# Substitutions in a minibinder against a PqqD family protein

The target was a PqqD family protein from Paracoccaceae, and the sequence used may represent a single domain of it. The binder was a helical miniprotein of 91 residues.

Target sequence: MSKNKFEVPSESIVHEEFDGDLVILNLETGQYFGLNLTASLIWNALMQGASADSLASINGISSTLQSFITRLVDLGLVVETTSPGTQPDPVLKKSLEDASAAPDLEIYDDLSDLILADPIHDVDNAEGWPKMPGQS

Starting binder sequence: QERRRRRFRRLIREAIEFVRERFKDRDRRQLIKLLFILIRFLYDLMKHGEDPEDLIEEAMERIEKHVDDLDEDELEEIRDFLRYLVREARQ

Here is the predicted structure of the unmutated complex.
């Protein structure tokens, strides 16, 4: 388990709680994600700087935590940093201990046309800018 | 860029509050769609170079396409909020 903090990779990743469950928005891909309570608590712990290692001791999530964090990384929602993580906030840790369901995340793509209005060449051409040639 | 990042986060929180206060009775997925479109509007607005009026009309078209059962008064309220966001982003 990682002992480091995780963080969101850009300002385009936004989260909001609705009725106790978290929704995460990726403004660049058009995807949005619904997290159940357990997943929301894990996300909140990561955003507070908790390490995966610090959460792994919590019996209700110990068997599913690694795969869930790997899924968050694969979806581009978090990245591991080089900074040491901390223990979760005691209130949040208690909430995770009381949660009984495995963490779960749903992916929604029905807003992807917001991204298609932006020309694909605009993004690709920006990354393919000619480098200044080394002059002799 | 730190000032722009702080402003962006502040205006996101205002958009969240707008959706929560004005449209709280709606289906949850409808609210999330509205929120997504508002936050994407802010993101595009803060990137520079685009005409704010064009961005407003694009956002309104996307809202009308993806968010069900908005009446004329609600659409005008959303449009006024987008104009507010333009004004605040210029601070």
């Amino acid at each position: 388990m990682s002992k480091n903090k995780f963080e969101v990779p850009s300002e385009s990743i936004v989260h909001e709680e609705f009725d106790g469950d978290l929704v995460i928005l990726n403004l660049e891909t058009g995807q949005y994600f619904g997290l159940n309570l357990t997943a929301s608590l894990i996300w909140n712990a990561l955003m507070q700087g908790a390490s995966a290692d610090s959460l792994a001791s919590i019996n209700g999530i110990s068997s599913t935590l690694q795969s869930f964090i790997t899924r968050l990384v694969d979806l581009g929602l978090v990245v591991e940093t080089t900074s040491p993580g901390t223990q979760p906030d005691p209130v949040l840790k208690k909430s995770l201990e009381d949660a009984s369901a495995a963490p779960d995340l749903e992916i929604y793509d029905d807003l992807s046309d917001l991204i298609l209005a932006d020309p694909i060449h605009d993004v690709d051409n920006a990354e393919g800018w000619p480098k200044m040639p080394g002059q002799s | 860029q730190e000032r722009r990042r702080r402003r962006f986060r502040r205006l996101i929180r205002e958009a969240i509050e707008f959706v929560r206060e004005r449209f709280k009775d709606r289906d949850r997925r409808q609210l999330i769609k509205l929120l997504f479109i508002l936050i994407r509007f802010l993101y595009d607005l803060m990137k520079h170079g685009e005409d704010p009026e064009d961005l407003i009309e694009e956002a309104m078209e996307r809202i009308e396409k993806h968010v069900d059962d908005l009446d004329e008064d609600e659409l005008e309220e959303i449009r006024d909020f987008l104009r507010y966001l333009v004004r605040e982003a210029r601070q």

The site spanned the target's strands around Val14, Phe18, Leu25 and Tyr32, the loop carrying Leu27, and a stretch from Tyr108 to Leu114. Acidic residues such as Glu16, Asp110 and Asp113 lay among these hydrophobic ones. The binder's second helix lay across this surface, flanked by its first and third.

All structures and binding outcomes described here were computed rather than measured. Each candidate was made from the best design so far, called the template, and compared with it.

## Arg40 to Ile

Arg40, on the binder's second helix, rested against target Leu27 and hydrogen-bonded to its backbone. The Ile variant was predicted to bind about as tightly as the template, which stayed in place.

Ile40 touched target Leu114 instead. Elsewhere, binder Arg5 lost its salt bridge to target Glu11, while binder Tyr43 reached target Trp129. Gains and losses may have balanced, and the arginine's hydrogen bond appeared dispensable.

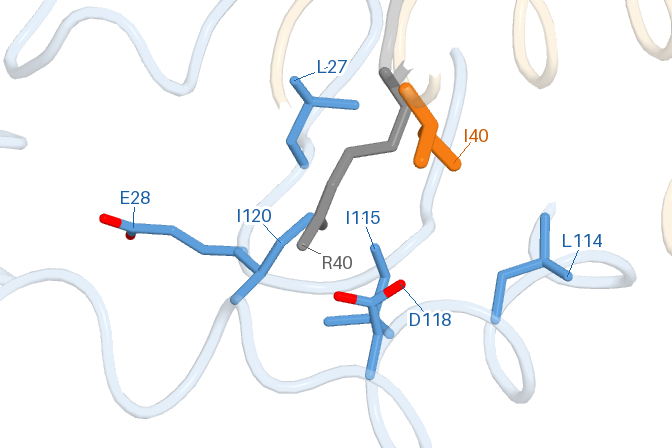
Binder Arg40 to Ile near target Leu27, Leu114 and Ile115, with the old side chain gray, the new one orange and target residues blue. The close-ups each come from a single predicted structure, whose polar contacts are dashed; the text goes by what most predictions agree on, which may be fewer bonds.

## Leu31 to Ile

Leu31, early in the second helix, leaned on target Phe18. When the binder took on Ile here, its predicted engagement was preserved, and the template was retained.

Ile31 met the same ring, although neighboring binder Ile32 lost touch with it. An aliphatic side chain of equal size apparently served just as well.

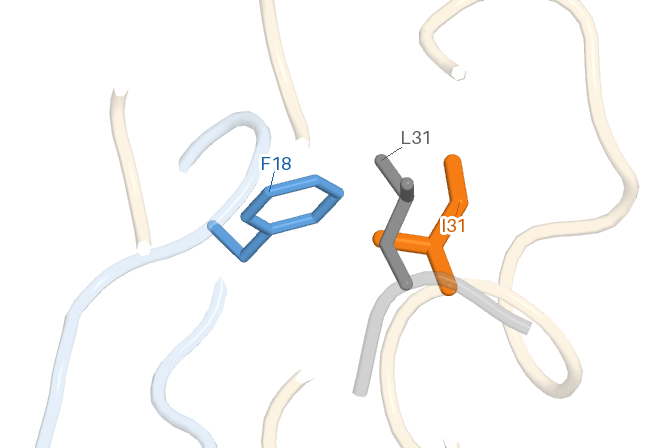
Binder Leu31 to Ile beside target Phe18.

## Arg40 to Tyr, Lys47 to Val and Glu74 to Asp

This candidate combined three substitutions. Binder Arg40 contacted target Leu27, whereas Lys47, farther along the second helix, and Glu74, on the fourth, had no lasting contact with the target. With all three, the binder's modelled hold tightened, and the candidate became the template.

Tyr40 lay against target Leu27 and Ile115, while Val47 and Asp74 made no consistent contact. An aromatic ring plausibly suited those hydrophobic neighbors, but this candidate could not divide the credit among its substitutions.

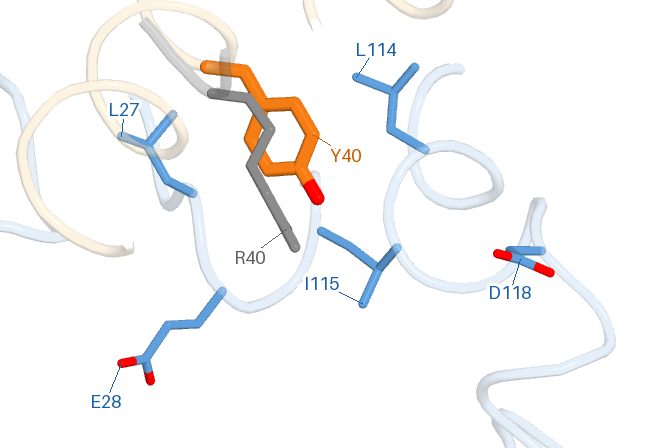
Binder Arg40 to Tyr near target Leu27, Leu114 and Ile115.

## Phe36 to Leu

Phe36, midway along the second helix, sat in a pocket formed by target Leu25, Asn26, Leu27, Gly30, Tyr32, Leu111 and Leu114. For Leu, the predicted outcome was a large loss of affinity, and Phe stayed.

The variant could not be placed reliably on the target. Leucine is hydrophobic too, but it was probably too small to fill the space that the flat ring had occupied.

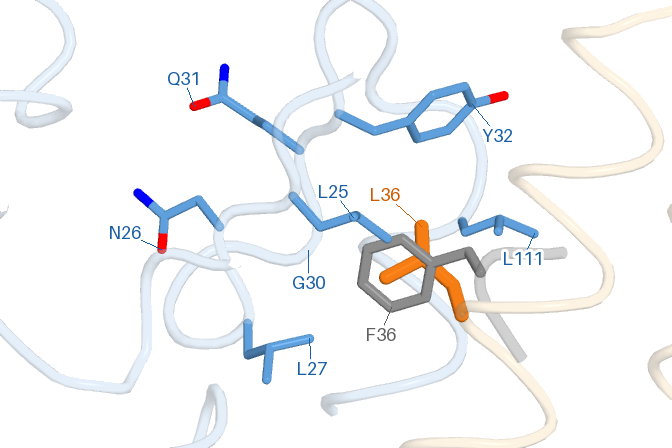
Binder Phe36 to Leu among target Leu25, Leu27, Gly30, Tyr32 and Leu111.

## Arg13 to Leu

Arg13, on the binder's first helix, only grazed target Glu16. With the template as the baseline, Leu sharply lowered predicted affinity and was discarded.

No dependable binding arrangement emerged. So faint a contact did not explain the size of the loss, although longer-range attraction to the acidic target may have mattered.

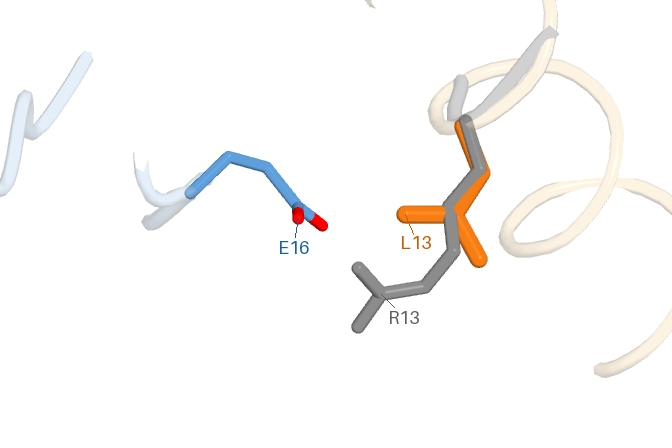
Binder Arg13 to Leu near target Glu16, with the variant laid onto the earlier design's pose.

## Leu31 to Phe

Binder Leu31, which adjoined target Phe18, was next replaced by an aromatic residue. Once Phe was in the sequence, computed affinity was far lower, so Leu remained.

The position of the binder became uncertain. Since Ile had been tolerated, the likely problem was a bulky, rigid ring crowding the space beside target Phe18.

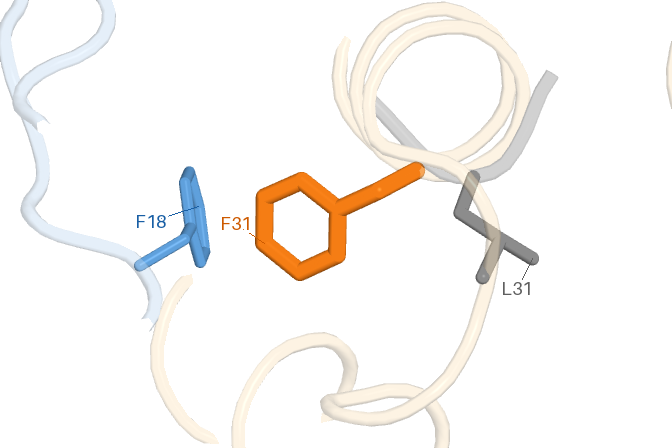
Binder Leu31 to Phe beside target Phe18.

## Ile16 to Tyr

Ile16, on the first helix, touched target Glu16 and Phe18. The Tyr variant was predicted to bind much less tightly than the template and was set aside.

The complex was too uncertain for new contacts to be read. Tyrosine may have been too large for the gap between the binder's helix and the target's strand.

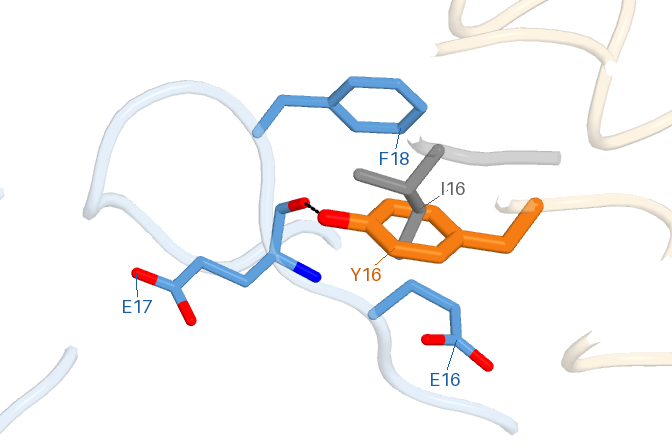
Binder Ile16 to Tyr near target Glu16, Glu17 and Phe18.

## Ile39 to Phe

Ile39, on the second helix, nestled against target Val14, Leu25 and Leu27. When the binder took on Phe, its predicted engagement was impaired, and Ile was kept.

Phe39 still reached target Val14 and Leu25 but no longer Leu27. Binder Tyr40 gained a hydrogen bond to the backbone of target Leu27, yet binder Arg5 and Ile12 lost contacts with target Glu11, Val14 and Glu16. The larger ring may have nudged the first helix away.

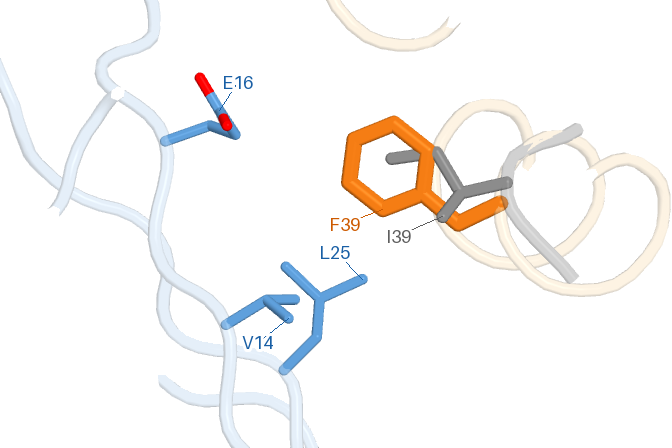
Binder Ile39 to Phe near target Val14, Glu16 and Leu25, with the old binder laid onto the new pose.

## Arg20 to Thr, Phe36 to Gln and Tyr40 to Trp

Binder Arg20, on the first helix, touched target Phe18 and formed a salt bridge with target Asp19. Binder Phe36 filled its pocket, and binder Tyr40 met target Leu27 and Ile115. With all three replaced, the modelled hold loosened greatly, and none of the substitutions was kept.

The binder found no well-defined position. Given the result with Leu, losing the ring at position 36 was a plausible cause, but the effects could not be separated.

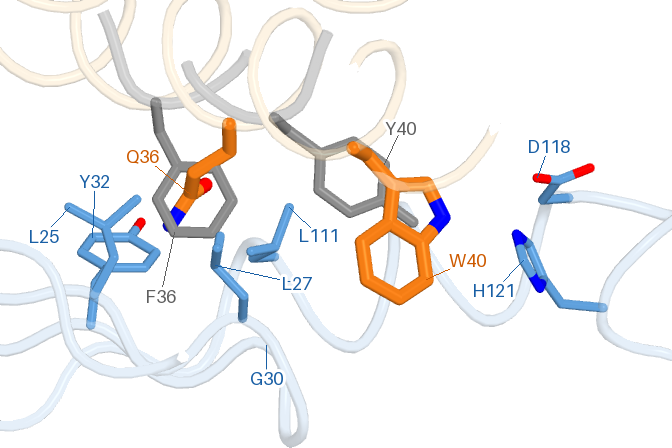
Binder Phe36 to Gln and Tyr40 to Trp near target Leu25, Leu27, Tyr32, Leu111 and Asp118.

## Arg29 to Glu

Arg29, near the start of the second helix, hydrogen-bonded to target Tyr32, lay against target Tyr108 and formed a salt bridge with target Asp110. The predicted outcome for Glu was a loss of affinity, leaving the template unchanged.

Those interactions disappeared, and Glu29 sat close to the like charge of target Asp110. Exchanging attraction for repulsion probably accounted for much of the loss.

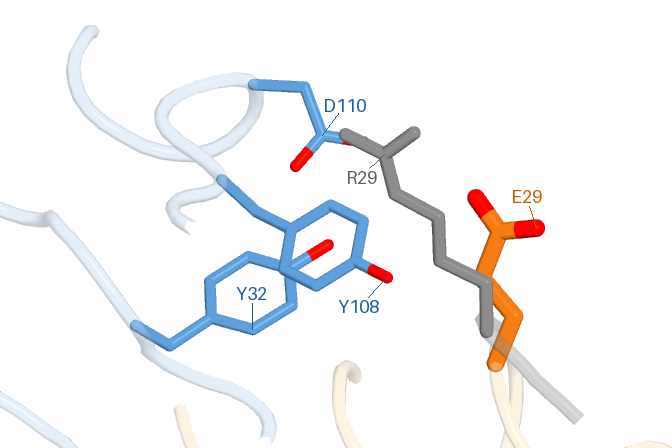
Binder Arg29 to Glu near target Tyr32, Tyr108 and Asp110.

## Phe36 to Tyr

Binder Phe36 still occupied the pocket lined by target Leu25, Leu27, Tyr32 and Leu111. Against the template, Tyr raised predicted affinity, and this candidate became the new template.

Tyr36 retained the ring's contacts and added hydrogen bonds to the backbone of target Asn26 and Gly30. A buried hydroxyl is costly unless it finds partners, and here the target's backbone seemed well placed to supply them.

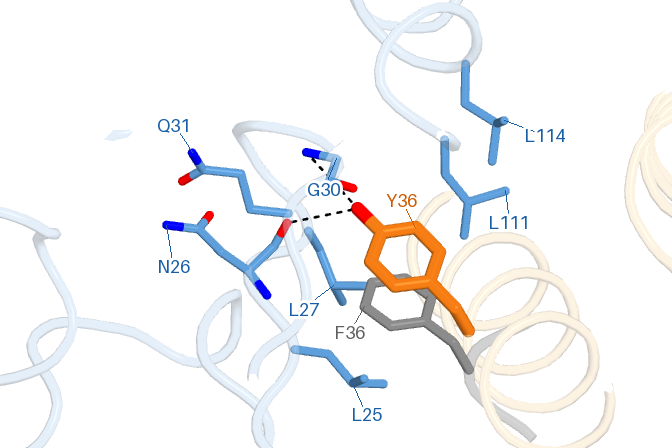
Binder Phe36 to Tyr among target Leu25, Asn26, Leu27, Gly30 and Leu111.

## Val47 to Lys

In the current template, binder Val47 touched target Trp129. Once the original Lys was back in the sequence, computed affinity was lower, so Val was retained.

Lys47 also reached target Trp129, but binder Tyr40 lost contact with target Leu27, and binder Arg28 lost a salt bridge to target Asp21. A compact, nonpolar side chain may have seated the helix better. This reversal suggested that Val47 had contributed to the earlier three-part gain.

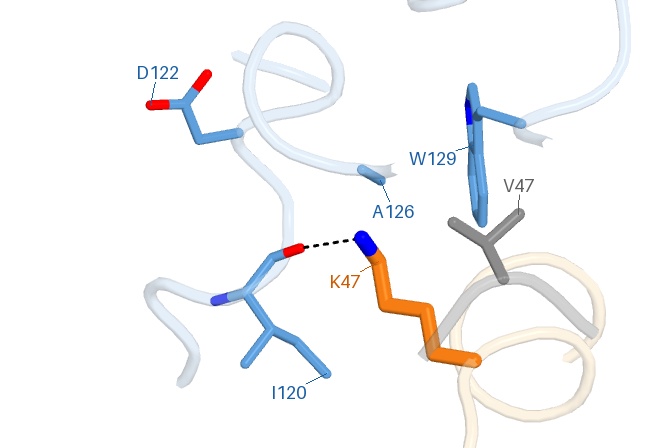
Binder Val47 to Lys near target Ile120, Asp122 and Trp129, with the old binder laid onto the new pose.

## Phe8 to Leu, Leu31 to His and Tyr36 to Arg

Binder Phe8, on the first helix, contacted target Trp129. Binder Leu31 met target Phe18, and binder Tyr36 was hydrogen-bonded within its pocket. The triple variant was predicted to bind far less tightly than the template and was dropped.

No trustworthy model of the complex resulted. Burying a charge in the largely hydrophobic pocket was a likely liability, although either of the other substitutions could also have hurt.

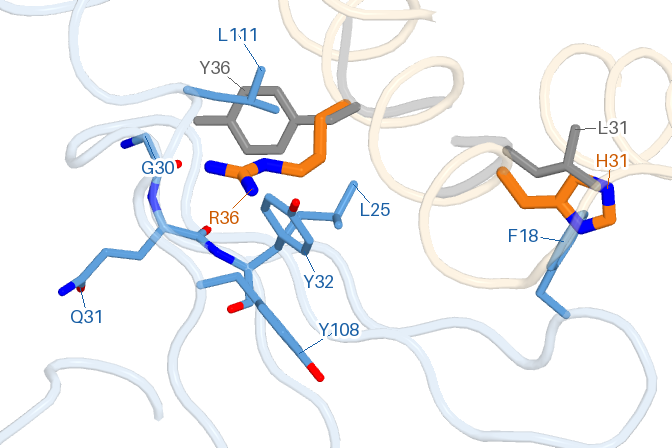
Binder Tyr36 to Arg and Leu31 to His near target Phe18, Leu25, Tyr32 and Leu111, with the variant laid onto the earlier design's pose.

## Arg28 to Met

Arg28, at the start of the second helix, hydrogen-bonded to the backbone of target Phe18 and paired with target Asp21. When the binder took on Met, its predicted engagement was severely impaired, and Arg stayed.

Met28 settled against target Val23 and Tyr108, and the binder shifted. Binder Arg20 gained a salt bridge to target Glu16, but binder Arg29 lost its hydrogen bond to target Tyr32, and binder Lys33 its salt bridge to target Asp110. The arginine's polar contacts had probably kept this end of the helix aligned.

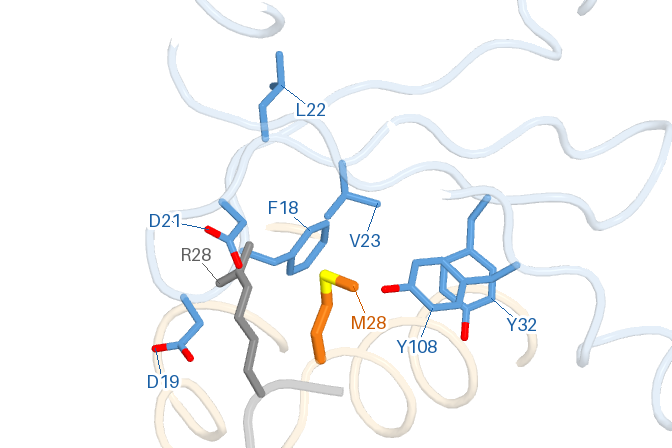
Binder Arg28 to Met near target Phe18, Asp21, Val23 and Tyr108.

## Met46 to Phe

Met46, late in the second helix, made no persistent contact with the target. With Phe there, the modelled hold loosened greatly, and the substitution was rejected.

Phe46 did not engage the target either. Binder Phe8 gained a contact with target Pro130, but binder Tyr43 lost target Ser12 and Leu27, and binder Ile12 lost target Val14. The effect seemed indirect, perhaps arising from altered packing between the binder's helices.

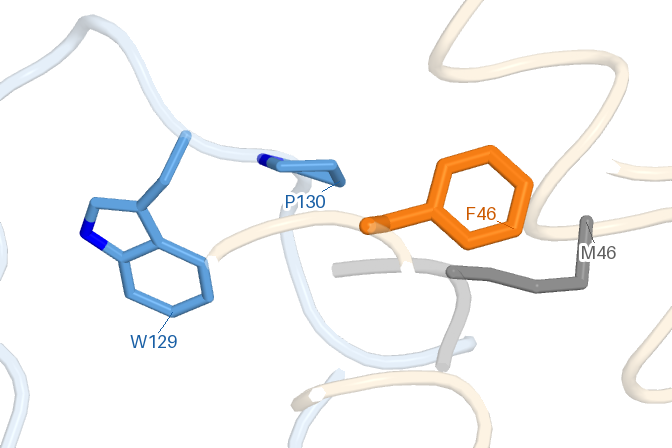
Binder Met46 to Phe, with target Trp129 and Pro130.

## Lys33 to Phe

Lys33, on the second helix, lay along target Tyr32 and Leu111 and formed a salt bridge with target Asp110. For Phe, the predicted outcome was a large loss of affinity, so Lys was kept.

The binder's placement was left unresolved. Lysine offers a flexible hydrocarbon stem with a charged tip, which probably suited this mixed surface better than a rigid, neutral ring.

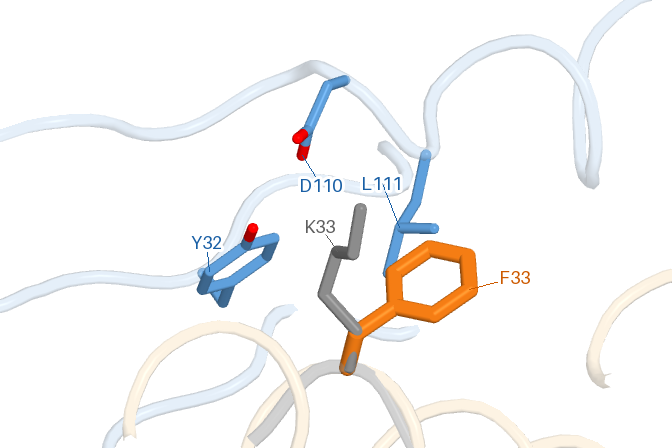
Binder Lys33 to Phe near target Tyr32, Asp110 and Leu111, with the variant laid onto the earlier design's pose.

## Arg4 to Met

Arg4, near the binder's amino terminus, only brushed target Trp129. Relative to the template, Met raised predicted affinity and was carried forward.

Met4 had no stable contact with the target in this candidate. Binder His48 gained a contact with target Ile120, while binder His66 lost one with target Leu114. These changes offered no clear explanation for the gain.

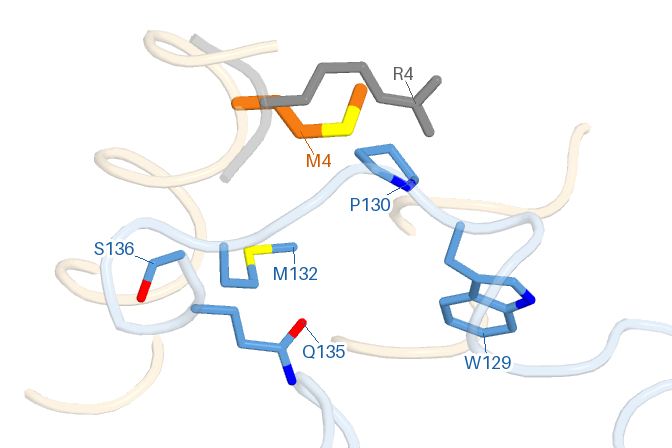
Binder Arg4 to Met, with target Trp129, Pro130 and Met132.

## Arg20 to Glu

Binder Arg20 now rested against target Asp19 without forming a salt bridge. Once Glu was in the sequence, computed affinity was higher, and the candidate became the template.

Glu20 lay against target Phe18 and hydrogen-bonded to the backbone of target Asp19. Binder Ile16 lost contact with target Phe18, and binder His48 with target Ile120. The shorter side chain may have fitted this edge well enough to outweigh placing an acid near an acidic loop.

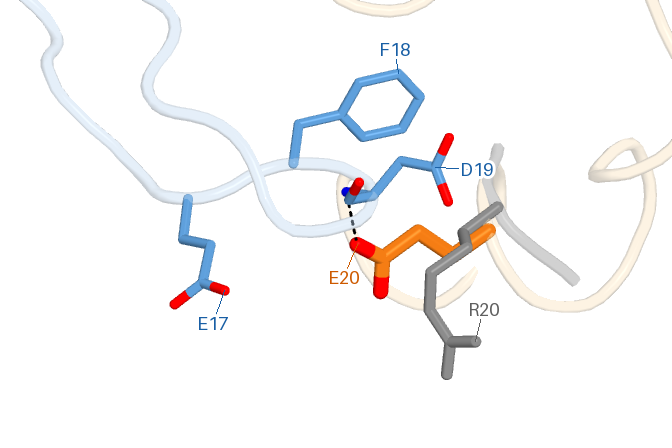
Binder Arg20 to Glu near target Glu17, Phe18 and Asp19.

## The final design

That candidate was the best overall. It carried Arg4 to Met, Arg20 to Glu, Phe36 to Tyr, Arg40 to Tyr, Lys47 to Val and Glu74 to Asp. It was predicted to bind far better than the starting design, with a confidently modelled interface in which binder Met4, Phe8 and Val47 all touched target Trp129.

Final binder sequence: QERMRRRFRRLIREAIEFVEERFKDRDRRQLIKLLYILIYFLYDLMVHGEDPEDLIEEAMERIEKHVDDLDEDDLEEIRDFLRYLVREARQ

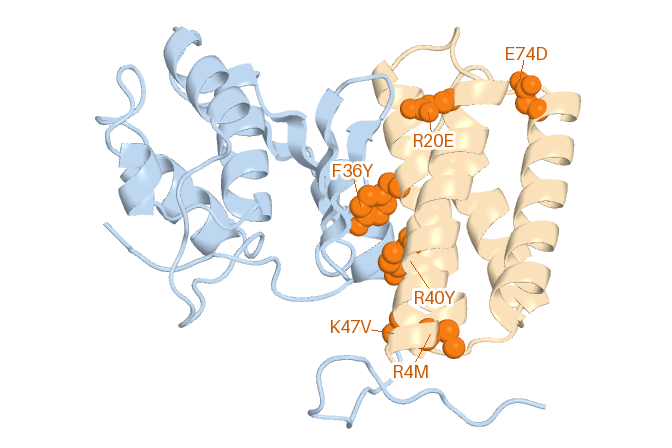
The final complex, with the target pale blue, the binder pale orange and the side chains that differ from the start as orange spheres.

## What the target wants from a binder

The predictions favored an interface built around the second helix, with an aromatic ring at binder position 36. Tyr was the best residue tried there, filling the pocket while hydrogen-bonding to the target's backbone. Around it, they favored moderately sized aliphatic residues: Ile16 and Leu or Ile at 31 near target Phe18, and Ile39 against target Val14, Leu25 and Leu27. Tyr40 fitted beside target Leu27 and Ile115, though its benefit was never isolated, and Val was preferred to Lys at 47.

At the rim, the predictions favored positive charges with specific partners: binder Arg28 with target Asp21, and binder Arg29 and Lys33 with target Asp110. Position 20 was an exception, where Glu outdid Arg. Met4 and Arg13 were also preferred, for reasons the contacts left unclear.

The changes to avoid, according to the predictions, were removing the ring at binder position 36, introducing aromatic bulk at 16, 31, 39 or 46, and neutralizing or reversing the charges at 28, 29 and 33.